Shaping a nanobody interface against an AraC-type domain

The target is an AraC-type arabinose-binding/dimerisation domain-containing protein from a Betaproteobacteria bacterium, possibly a single domain of it: MGMEKTQNPLDKFKHSLDQQGFISPMLTTLAPHEKLKRHSSHQEICGVVLDGELKLVTEAQNTTYTKHDIFFIDGSGSFEIHCGSNGAQYLFSFKNSPAKAC

The starting binder is a nanobody (VHH): QVQLVESGGGLVQAGGSLRLSCAASGVRIRSFDMAWYRQDPGKQRALVARITTDGSTNYDDSVKGRFTISRDNAKNTVHLQMNSLKPEDTAVYYCNARHTLLGDDWWGQGTQVTVSS

Both chains are numbered sequentially, without an antibody numbering scheme. Structures and outcomes alike are computed rather than measured, with binding judged by how a structure prediction model scores each variant's interface.

The site combines a helical stretch of the target, carrying K12, F13, S16 and L17, with strands carrying V48, H68, D69 and I70. The nanobody's CDR1 loop lies along target residues 68 to 70, while its CDR3 loop reaches both strands and helix.

Trial 1. S31H, in CDR1, gives far lower predicted affinity than the starting design. The serine hydrogen-bonds to the backbone of target I70 and rests against that residue, whereas the histidine variant cannot be placed reliably. A ring is probably too bulky for so close an approach to the strand.

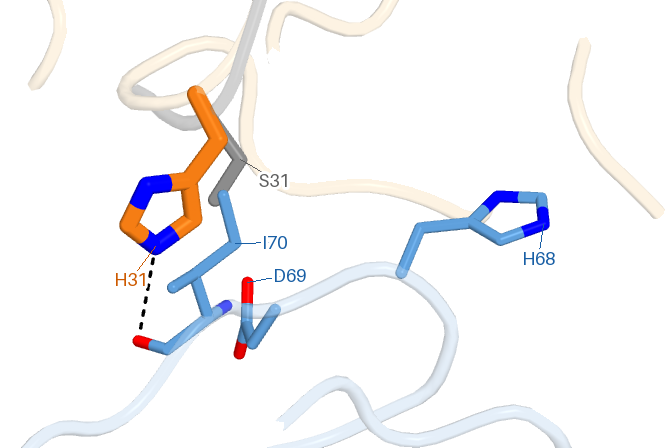
S31H is shown with target H68, D69 and I70, with the old side chain gray, the new one orange and target residues blue. Each close-up shows one of several predicted models, with close polar atoms joined by dashes; the description keeps to bonds found in a majority of the models.

Trial 2. L101W, in CDR3, is predicted to diminish binding greatly. The leucine nestles against target F13, L17 and I70, and its backbone hydrogen-bonds to target S16. With tryptophan, no convincing complex emerges, suggesting that this hydrophobic patch has limited room.

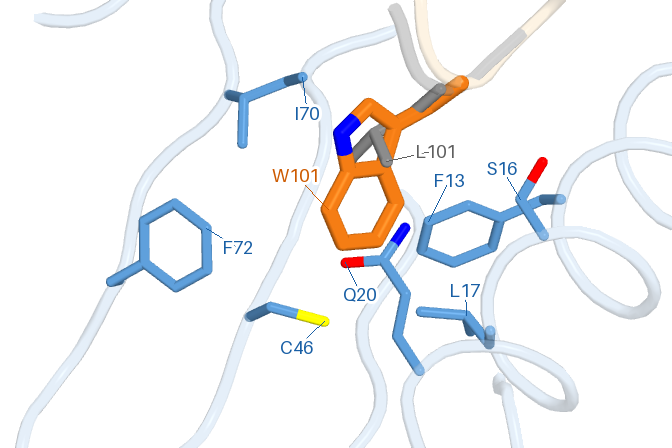
L101W is shown among target residues including F13, S16, L17 and I70.

Trial 3. S31T is far inferior by the score. Threonine retains a hydroxyl that could in principle bond to the target I70 backbone, yet the binder's placement becomes uncertain. The added methyl group may crowd the strand or turn the hydroxyl away.

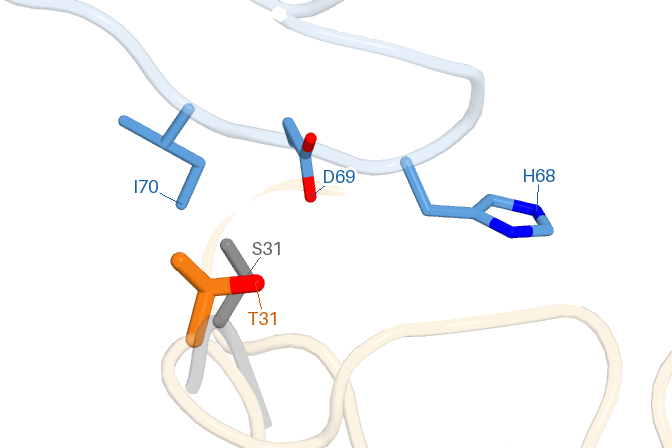
S31T is laid onto the earlier pose beside target H68, D69 and I70.

Trial 4. With L102E, in CDR3, predicted affinity is much lower. The leucine lies against target V48, and the glutamate variant finds no dependable binding position. Burying a charge on this nonpolar surface is likely to be costly.

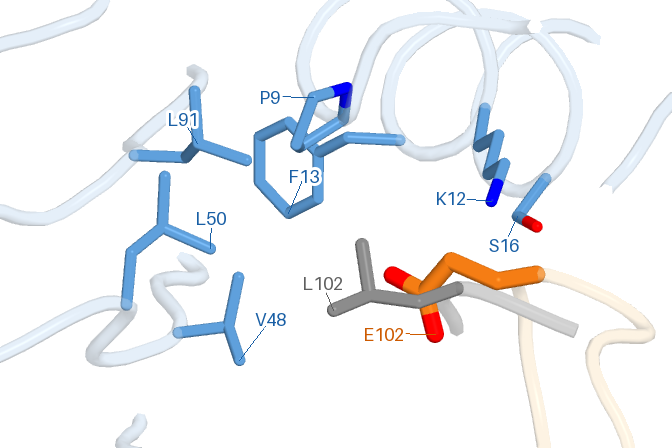
L102E is overlaid on the earlier pose near target residues including F13, V48 and L50.

Trial 5. The CDR1 change R28F is predicted to diminish binding sharply. Arginine forms a salt bridge with target D69, while phenylalanine offers neither a charge nor a hydrogen-bond donor. That loss may explain why the model cannot settle on an arrangement.

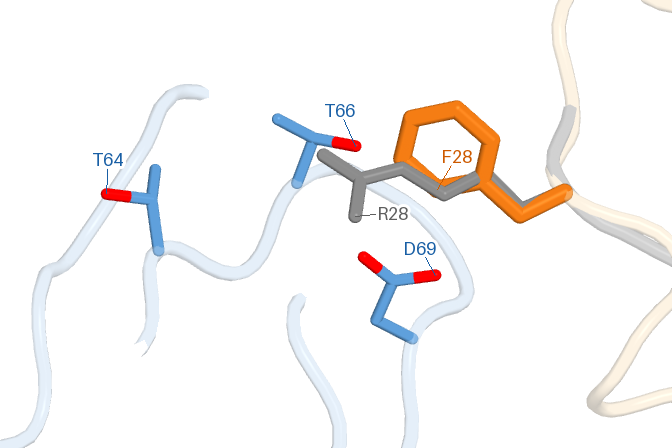
R28F is placed on the earlier pose beside target T64, T66 and D69.

Trial 6. With T100S, in CDR3, predicted affinity is higher. Threonine only grazes target S16 and I70, and serine grazes I70 alone. Elsewhere, binder H99 gains contact with target V48 as binder L102 loses it, and binder R30 gives up its salt bridge to target D69. The smaller residue may let the loop settle differently, though these mixed shifts do not clearly explain the gain. T100S is carried forward in the best design so far.

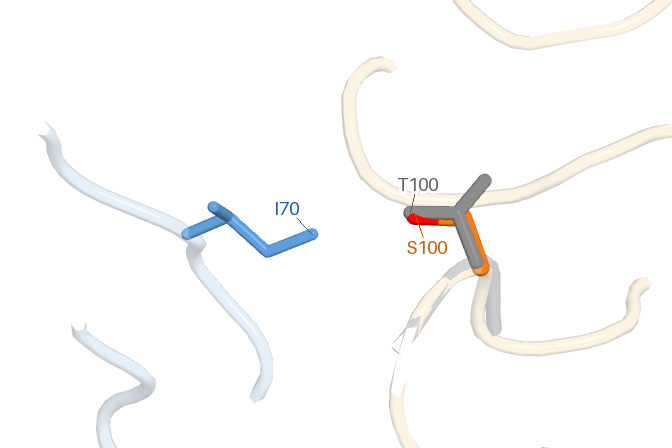
T100S is shown beside target I70.

Trial 7. L101H is far inferior by the score to the T100S design. Here the leucine sits against target F13, S16 and I70 and keeps its backbone hydrogen bond to S16, but histidine leaves the complex poorly defined. Together with the tryptophan result, this suggests a preference for a moderately sized aliphatic side chain.

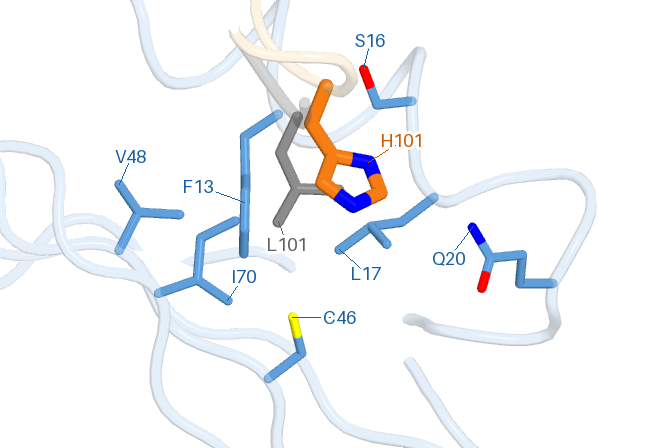
L101H is laid onto the earlier pose among target residues including F13, S16 and I70.

Trial 8. S31T, now alongside S100, again gives much lower predicted affinity. The serine's hydrogen bond to the target I70 backbone gives way to an unreliable binding mode. The change in CDR3 apparently does nothing to accommodate a branched residue here.

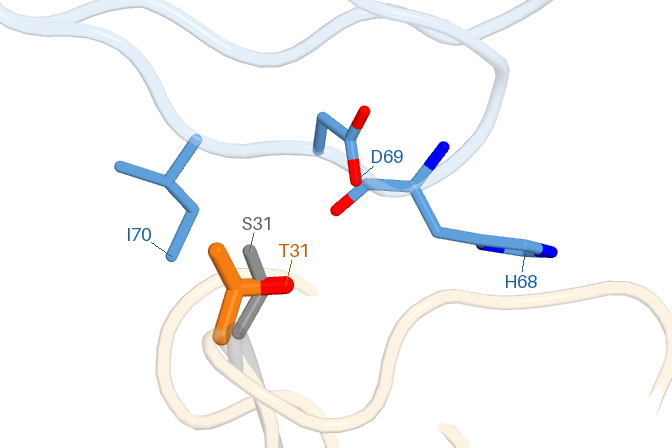
S31T is overlaid on the earlier pose with target H68, D69 and I70.

Trial 9. G26L, in CDR1, is predicted to diminish binding severely. Glycine only brushes target H68, so direct contacts do not explain why the leucine variant cannot be positioned with confidence. The loop may need a backbone conformation that glycine adopts more easily.

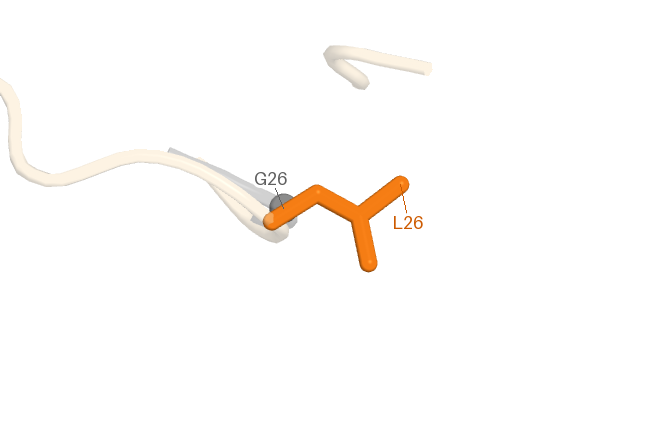
G26L is placed on the earlier pose, with no target residue close enough to draw.

Trial 10. Predicted affinity is far lower with L102I. In the best design so far, this leucine leans on target F13. Isoleucine makes only glancing contact with target P9, K12, F13, V48, L50 and L91, and the salt bridge from binder D104 to target K12 disappears. Because the two side chains are isomers, shape appears to matter as well as hydrophobicity.

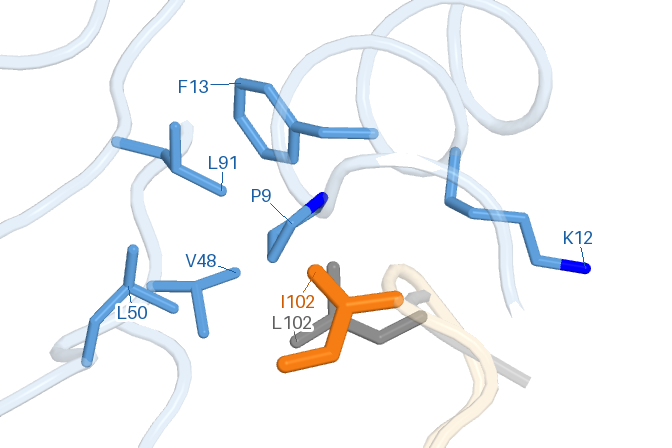
L102I is shown with target P9, K12, F13, V48, L50 and L91.

Trial 11. W106F, in CDR3, leaves predicted affinity about the same. Tryptophan rests on target H68, which the smaller phenylalanine scarcely reaches. Close contact from this position seems dispensable, perhaps because binder V27, F32 and H99 also meet that histidine. With no gain, W106 stays.

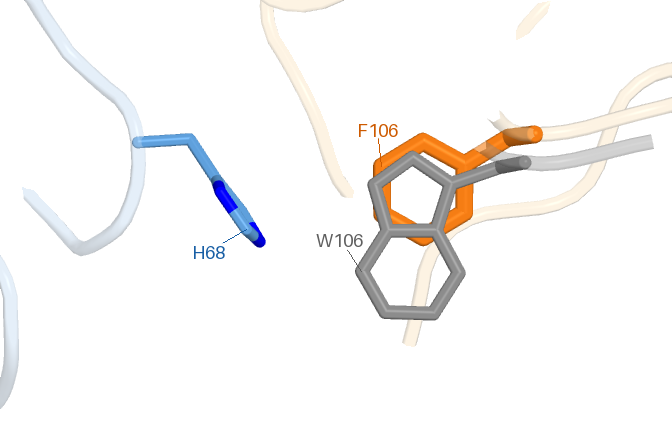
W106F is shown beside target H68.

Trial 12. By the score, the CDR3 change H99L is greatly inferior. The binder's histidine fits against target V48, H68 and I70 and hydrogen-bonds to the H68 backbone. The leucine variant has no well-defined placement, plausibly because its side chain cannot supply that bond or match the flat ring.

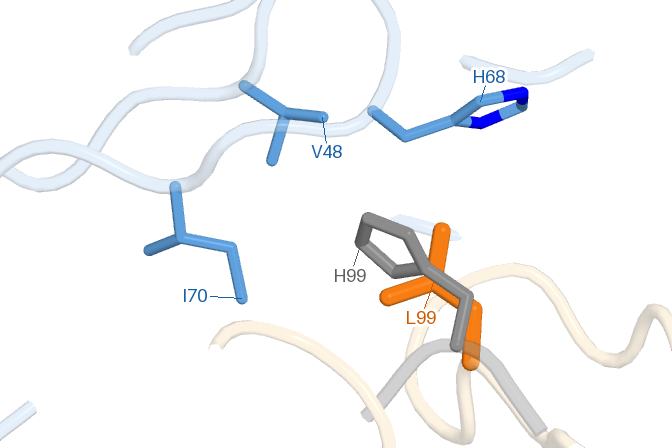
H99L is laid onto the earlier pose with target V48, H68 and I70.

Trial 13. D104I, also in CDR3, is predicted to diminish binding by a wide margin. It removes the salt bridge to target K12, and the modelled complex becomes uncertain. An acidic partner probably suits this lysine much better than a hydrocarbon does.

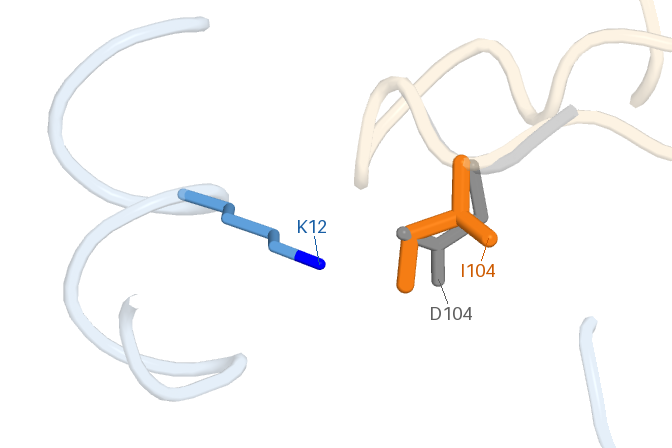
D104I is overlaid on the earlier pose beside target K12.

Trial 14. L102V yields much lower predicted affinity. Where leucine reaches target F13, the shorter valine produces no trustworthy arrangement. Valine and isoleucine both branch next to the backbone, which strengthens the inference that leucine's shape matters here.

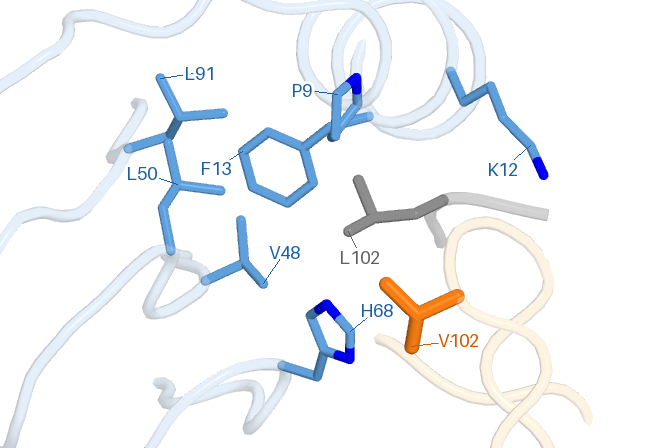
L102V is placed on the earlier pose near target residues including K12, F13 and V48.

Trial 15. S31A is far inferior by the score. Alanine still sits against target I70 but loses the hydrogen bond to its backbone. Read with the histidine and threonine variants, this implies that the position needs both a hydroxyl and a small, unbranched shape.

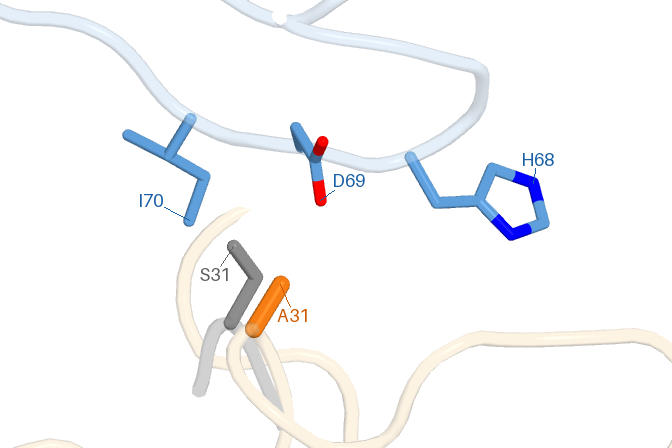
S31A is shown with target H68, D69 and I70.

Trial 16. R28H is predicted to boost binding. In the best design so far, arginine forms a salt bridge with target D69 and hydrogen-bonds to the backbone of target T64. Histidine instead lies against D69 and hydrogen-bonds to it, while binder R30 regains its salt bridge to the same aspartate. The more compact donor may let both binder residues engage D69 to better effect. R28H is carried forward with T100S.

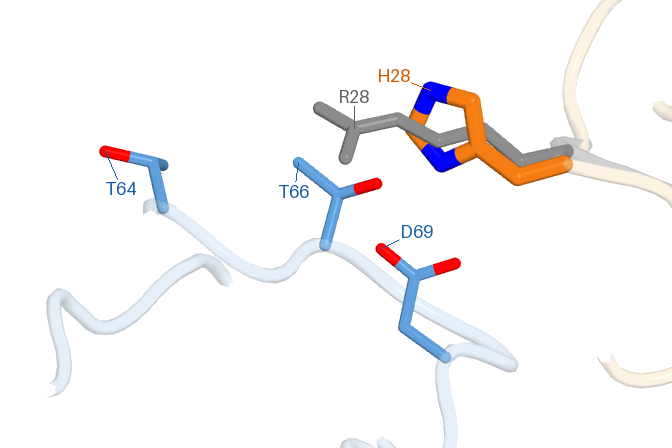
R28H is shown with target T64, T66 and D69.

Trial 17. With H28E, predicted affinity is far lower than for the best design so far. Histidine's hydrogen bond and close fit to target D69 are lost, and glutamate makes no lasting contact with the target. Repulsion between the two carboxylates is a likely cause, and H28 stays.

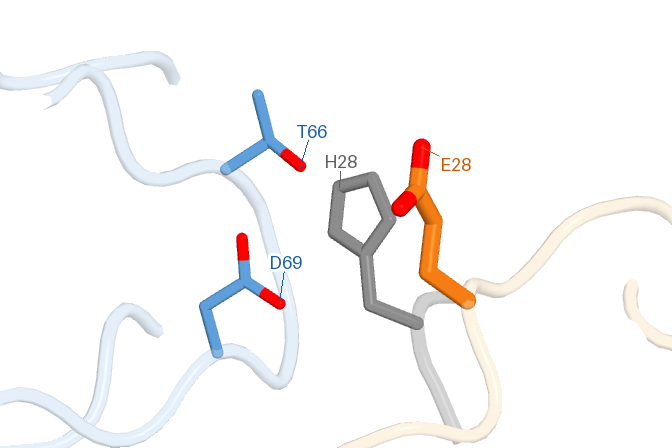
H28E is shown with target T66 and D69.

The best design overall carries R28H and T100S: QVQLVESGGGLVQAGGSLRLSCAASGVHIRSFDMAWYRQDPGKQRALVARITTDGSTNYDDSVKGRFTISRDNAKNTVHLQMNSLKPEDTAVYYCNARHSLLGDDWWGQGTQVTVSS

Its predicted affinity is higher than that of the starting design, and its interface is modelled with moderate confidence.

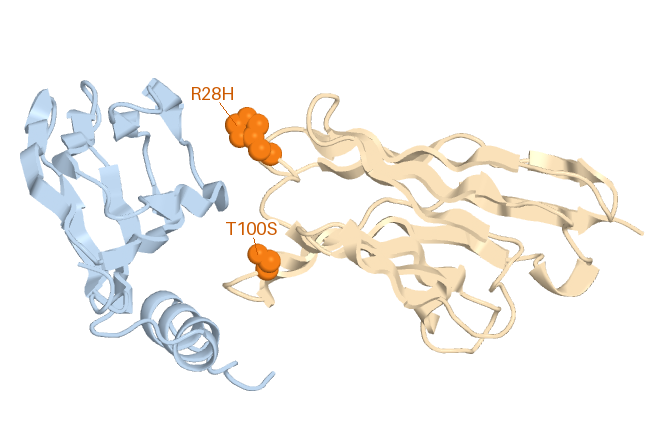
The whole final complex is shown with the target pale blue, the binder pale orange and the side chains changed by R28H and T100S as orange spheres.

The predictions favor a binder that meets the target's strand with closely fitted polar groups. Binder S31 and H99 hydrogen-bond to the backbone of target I70 and H68, respectively. Target D69 is best served by a hydrogen-bond donor at binder position 28, preferably histidine, together with the positive charge of binder R30. Binder V27, F32 and W106 gather around target H68, and phenylalanine does about as well at 106.

Toward the target's helix, the predictions favor leucines at binder positions 101 and 102 against target F13, and an acidic residue at binder position 104 opposite target K12. Small residues, G26 and S100, are preferred within the binder's loops despite making little contact. The binder changes to avoid are added bulk or loss of the hydroxyl at 31, aromatic rings at 101, a negative charge or branching next to the backbone at 102, phenylalanine or glutamate at 28, and bulky aliphatic replacements at 26, 99 and 104.